Reading the interface of a minibinder for a DUF4162 protein

The starting design is a helical minibinder of 77 residues that sits against a DUF4162 domain-containing protein from Lentibacillus, or possibly one domain of it. All structures and binding effects here are computed, not measured, and may be mistaken.

Target: MEALREKYQIAKIELSFDGNLRDYQKKVEALSAVTACYTDQSRLHVTVEDMAEARRHILAAASAEEWPLTSFSINRASLEDMFMKAVNS

Starting design: SRAREAAREFFREMRPRFVEARRRRGKPSVSDEELVELFRVHGLFLIVREILREEGLPDLSNEEMREAAREGVAEPQ

Here is the predicted structure of the unmutated complex.
Amino acid sequence: MEALREKYQIAKIELSFDGNLRDYQKKVEALSAVTACYTDQSRLHVTVEDMAEARRHILAAASAEEWPLTSFSINRASLEDMFMKAVNS
Amino acid sequence: SRAREAAREFFREMRPRFVEARRRRGKPSVSDEELVELFRVHGLFLIVREILREEGLPDLSNEEMREAAREGVAEPQ
């Protein structure tokens, strides 16, 4: 059984902020639509099951609390990509 | 359950690959607990959910998934 199958891809959101990324990571993690997140290369990587819901929740929170969000990207990551990120952490 | 067994087996297979890849890159070893959290944070739980769905097996709660990961990483190779 192949443990690292390239066919599996998961949608993720990448966020950048003006300021200390740590200040916002816990707030993003607390959102119900967010499965998990981690910091890499000064960006917050957010893993999600429902992209539309996660996008809505993140943007609503950012607006309500005036987060200094400087970028919002939607990307896909393969199992191999995610595995290697975990290895390098 | 069949879903829990499938998840456990995925994590059992991932553990030796993770440990060797980390050693080759000069990264410090991590405890089993730390390994489970790294798998959770980096999206491997979501991959397992996709596998379960594709195989027609029921989903696991976050706690059930965490327990399956703990069991899988603790098994001898």

The binder's first helix lies along the target's C-terminal helix, with binder F18 against target F83, A86 and V87. The second helix reaches target strand residue Y38, and the third covers target L79, M82, Y8 and I10. Each variant is compared with the reference, the best design so far.

Do R to E at position 25, V to M at 41 and L to F at 46 tend to improve or spoil binding?

Result: They are predicted to spoil it badly, so the starting design stays. In the first helix, binder E25 lacks the arginine's hydrogen bond to target N88. In the second, M41 only grazes target Y38, where valine packs. In the third, F46 keeps target I10 and E49 but loses T35 and T47. Any of these losses could contribute.

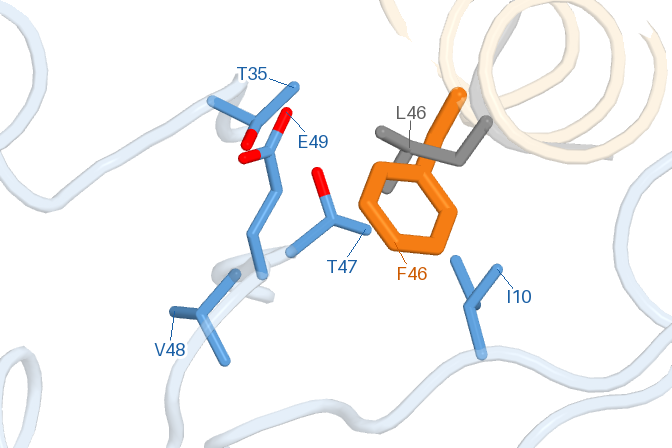
L to F at binder position 46 near target I10 and E49, with the old side chain gray, the new one orange and target residues blue. These views use one predicted model apiece and draw its polar contacts as dashes; the discussion ignores those that don't recur across predictions.

With F to H at position 18, R to S at 22 and L to M at 46, is binding stronger or weaker?

Result: Much weaker, by prediction, and the variant is dropped. No reliable pose emerges, so the new contacts are unknown. In the reference, binder R22 hydrogen-bonds from the first helix to the backbone of target V87 and S89, a reach that serine probably cannot match.

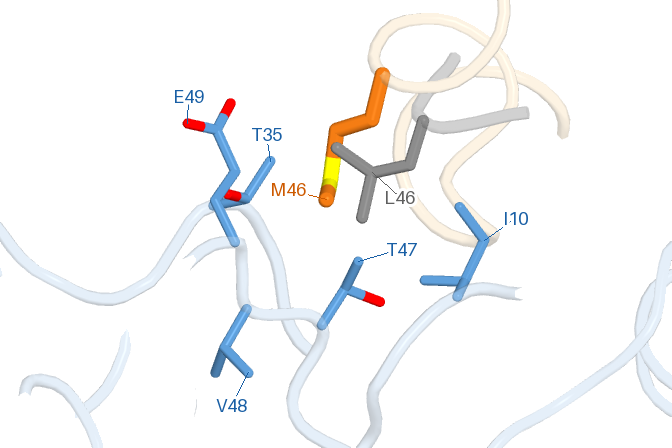
L to M at binder position 46 near target I10, T47 and E49.

If A to E at position 21, V to A at 41 and L to F at 44 go in, is the complex more or less stable?

Result: More stable in the model, and this becomes the reference. Binder E21, in the first helix, extends alanine's contact with target V87 to F83 and M84. A41 trades packing on target Y38 for light touches along the strands. F44, in the third helix, meets the same target L79, M82 and F83 as leucine, and its larger ring may fill that greasy patch better.

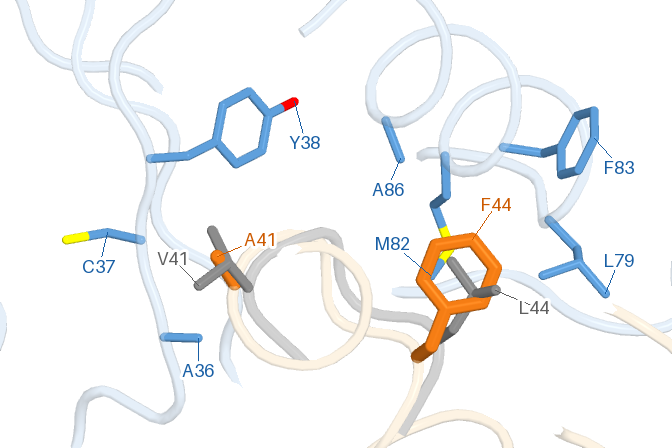
L to F at binder position 44 and V to A at 41, with target Y38, L79, M82 and F83.

Are K to L at position 27 and E to M at 50 likely to help or harm binding?

Result: They are predicted to help, and both carry forward. Binder loop residue 27 gives up a hydrogen bond to the backbone of target N88 and packs on V87 instead. M50, in the third helix, lies against target Y8 as glutamate does. Nonpolar side chains plausibly suit both surfaces. Binder R53 also gains a salt bridge to target E49.

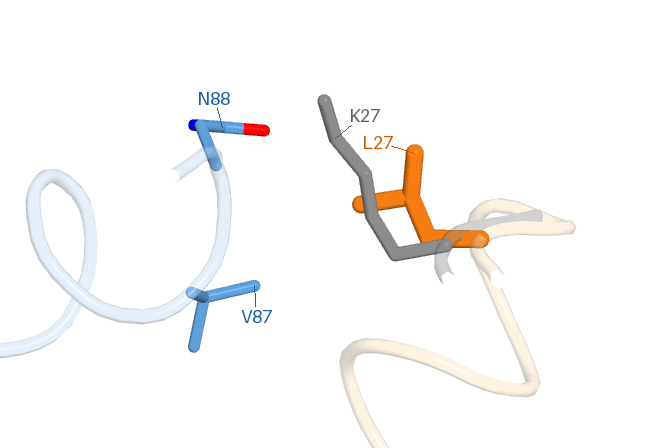
K to L at binder position 27 beside target V87 and N88.

Which word fits binding after R to E at position 22 and R to G at 25: stronger or weaker?

Result: Far weaker, as computed, and the reference stands. The model cannot place this variant with confidence. Both binder arginines donate hydrogen bonds to the target's end, V87 through S89, and neither a carboxylate nor glycine can take over that role.

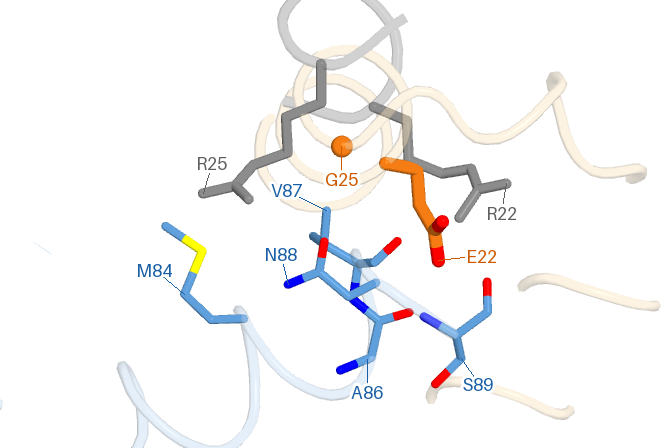
R to E at binder position 22 and R to G at 25, overlaid on the reference pose near target V87, N88 and S89.

Would P to V at position 16 and F to L at 44 make the complex more or less stable?

Result: Less stable, by prediction, so neither is kept. Binder position 16, in the first helix, makes no lasting target contact either way. L44 retains target L79, M82 and F83, but binder F18 loses target A86 and binder E21 loses target F83. The smaller leucine may support the surrounding packing less well.

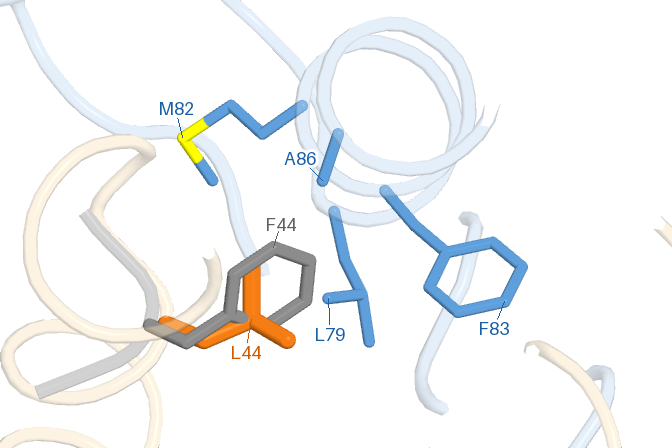
F to L at binder position 44 against target L79, M82 and F83.

Do H to Y at position 42 and F to L at 44 tend to improve or spoil binding?

Result: They are expected to spoil it, and the reference holds. Binder Y42, in the second helix, still packs on target Y38, K85 and A86 but lacks histidine's hydrogen bond to S89. With L44 present again, binder E21 again loses target F83, so tyrosine cannot be blamed alone.

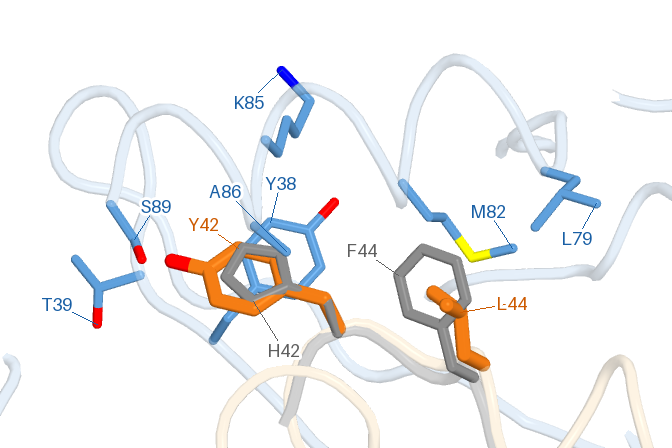
H to Y at binder position 42 and F to L at 44, with target Y38, M82, K85 and S89.

Is binding stronger or weaker with F to H at position 18 and A to V at 41?

Result: Weaker in the model, and both are set aside. Binder H18 keeps target F83, A86 and V87, though a polar ring may suit them less. V41 restores packing on target Y38, while binder R22 loses its bond to target S89 and binder I47 loses target L79.

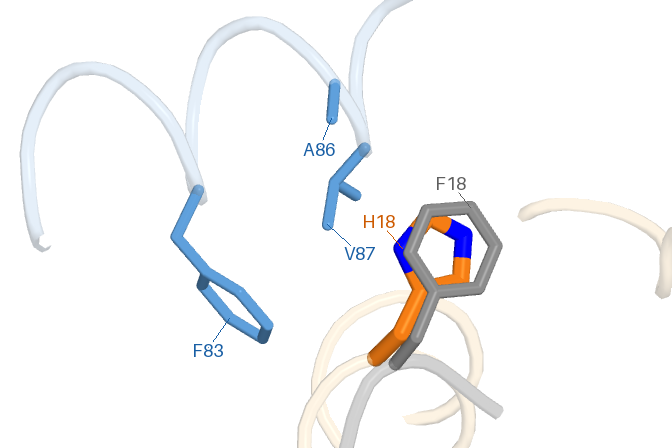
F to H at binder position 18 against target F83, A86 and V87.

With E to R at position 9 and P to V at 16, is the complex more or less stable?

Result: More stable, as predicted, giving a new reference. Neither of these first-helix positions touches the target steadily, before or after, and the contacts do not explain the gain. Valine can supply a helical backbone hydrogen bond that proline cannot, but its earlier pairing with L44 fares worse, so its own benefit is uncertain.

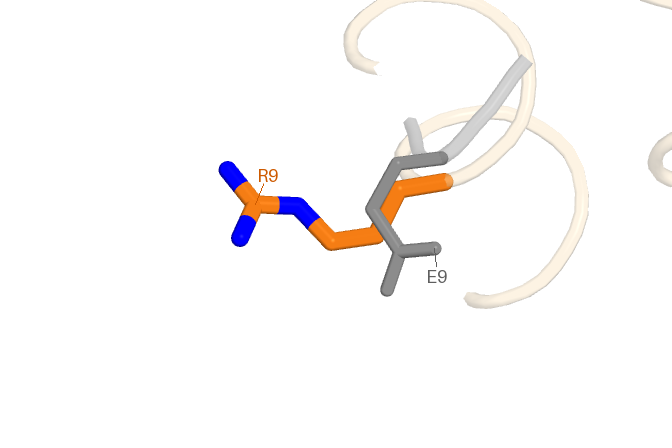
E to R at binder position 9, with no target residue near enough to draw.

Should E to L at position 13 and R to Y at 17 improve or spoil binding?

Result: The prediction is that they spoil it, and neither stays. In the first helix, binder L13 adds only a faint touch on target L4. Y17 keeps target F83 but exchanges arginine's packing on L4 and backbone bond to E2 for contacts with M1, perhaps a poorer hold on the target's N-terminus.

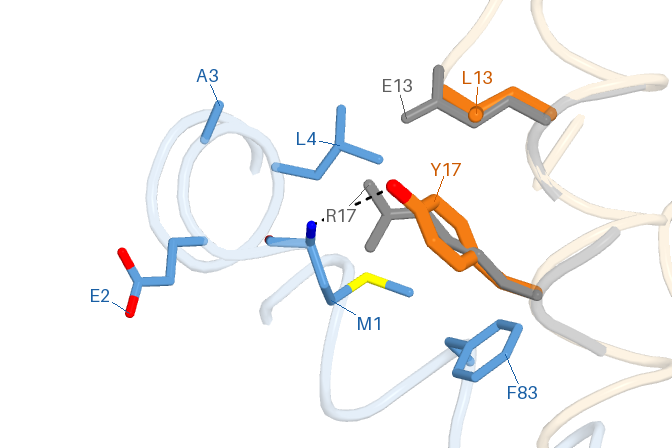
R to Y at binder position 17 and E to L at 13, near target M1, E2, L4 and F83.

Stronger or weaker: how does binding respond to E to G at position 21 and L to Y at 46?

Result: Weaker, as modelled, leaving the reference unchanged. Binder G21 loses target F83 and scarcely reaches V87; glycine also tends to loosen helices. Y46 adds target T47 to leucine's I10 and E49, but binder F18 loses target F83 and binder R25 loses its bond to target N88.

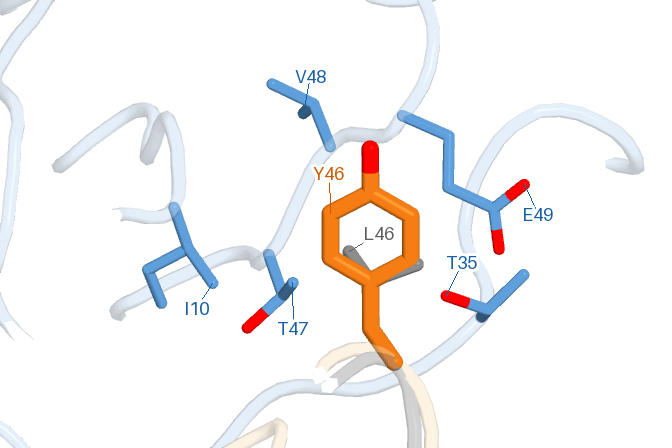
L to Y at binder position 46 near target I10, T47 and E49.

If R to M at position 22, R to M at 40 and I to Y at 51 enter the binder, does the complex gain or lose stability?

Result: It is predicted to lose a great deal, and the variant is discarded. No dependable pose forms. Methionine can reproduce neither binder R22's hydrogen bonds nor the salt bridge from second-helix R40 to target E29. Tyrosine might also crowd target Y8, where third-helix I51 packs.

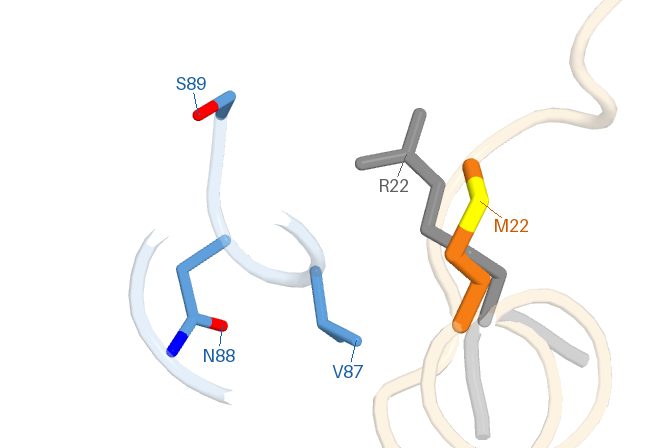
R to M at binder position 22, overlaid on the reference pose beside target V87, N88 and S89.

Do G to N at position 43 and M to F at 50 tend to help or harm binding?

Result: They harm it severely in the model, so the reference stays. Binder loop residue 43 only brushes the target either way, although glycine's flexibility may matter in this turn. F50 leaves target Y8 for I10, and binder E54 loses its hydrogen bond to target Y8. The salt bridge to target E29 also goes.

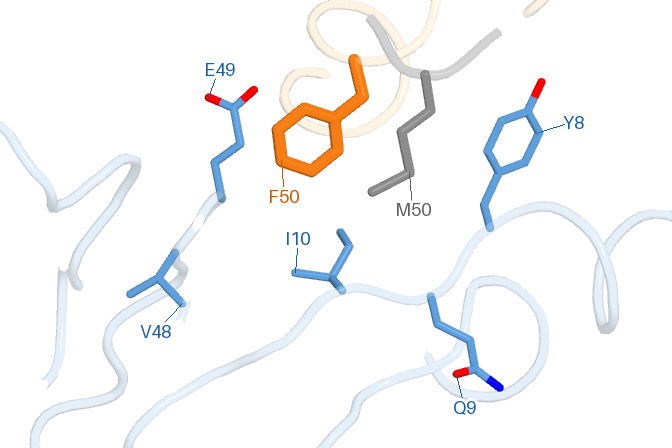
M to F at binder position 50 near target Y8 and I10.

Is binding stronger or weaker after H to N at position 42, F to H at 44 and L to I at 46?

Result: Much weaker, by computation, and none is kept. Binder N42 picks up target M82 but loses Y38, K85 and the bond to S89. H44 loses target L79 and brings polarity to a nonpolar patch. I46 touches more target residues than leucine, without rescuing the variant.

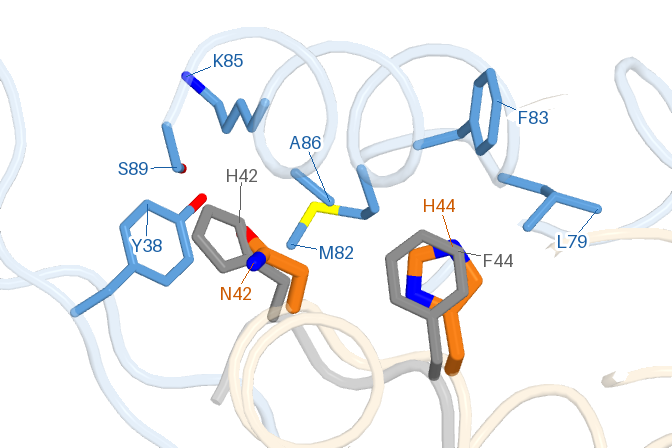
H to N at binder position 42 and F to H at 44, with target Y38, L79, M82 and S89.

Would R to S at position 22 and F to M at 44 leave the complex more or less stable?

Result: Far less stable, as modelled, and the reference remains. Binder S22 loses both backbone hydrogen bonds and hardly meets target V87. M44 keeps target L79, M82 and F83, yet the binder shifts and its first helix sheds contacts, consistent with R22 acting as an anchor.

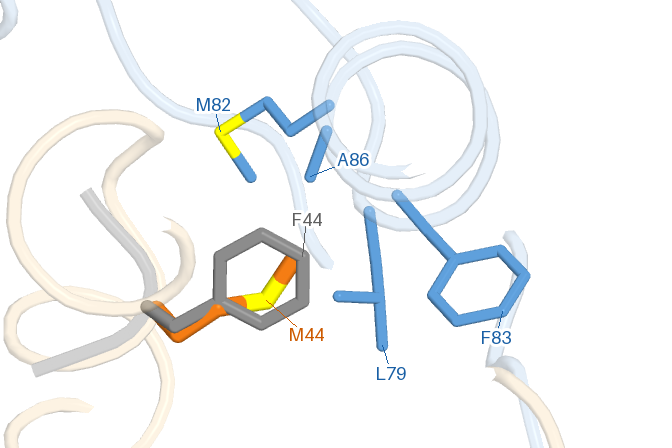
F to M at binder position 44 against target L79, M82 and F83.

Do F to Y at position 18 and E to N at 21 tend to improve or spoil binding?

Result: They seem to do neither in the prediction, so the reference is retained. Binder Y18 keeps only target V87, while N21 preserves glutamate's packing on target F83 and V87. New contacts from binder L38 to target A86 and binder R25 to target V87 may compensate.

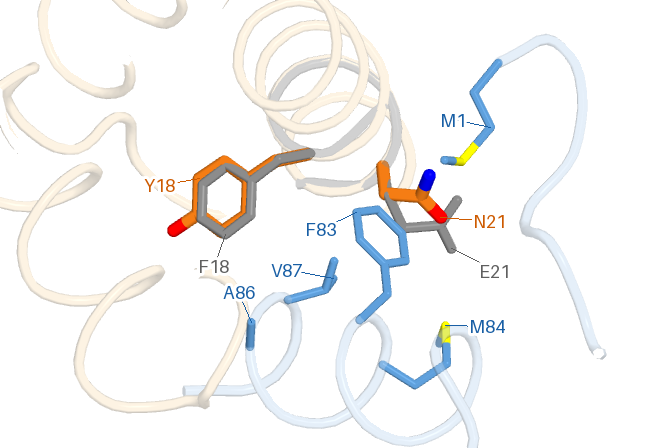
F to Y at binder position 18 and E to N at 21, near target F83, A86 and V87.

The best design overall carries R9, V16, E21, L27, A41, F44 and M50. It has a confidently modelled interface and is predicted to bind far better than the start.

Final design: SRAREAARRFFREMRVRFVEERRRRGLPSVSDEELVELFRAHGFFLIVRMILREEGLPDLSNEEMREAAREGVAEPQ

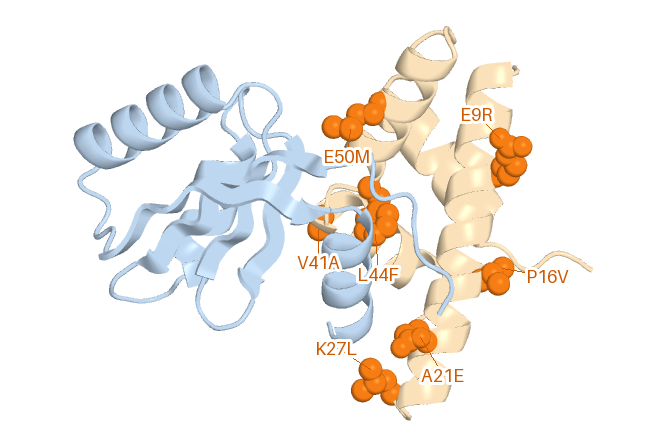
The final complex, with the target pale blue, the binder pale orange and the changed side chains as orange spheres.

Since replacements always come in groups, the preferences of single positions are inferred. The predictions favor nonpolar cover for the target's C-terminal helix: phenylalanine at binder position 44, phenylalanine or possibly tyrosine at 18, and a side chain at 21 long enough to reach target F83. Around target Y8 and I10, they favor binder L46, I47, M50 and I51, with small residues nearby at 41 and 43.

At the edges, the predictions favor hydrogen-bond donors for the target's end: binder R25, H42 and especially R22, since every variant lacking it fares far worse. Binder R17, R40 and E54 supply further polar links. They disfavor removing these arginines, putting histidine at 18 or 44, glycine at 21 or 25, or bulky rings at 46 or 50.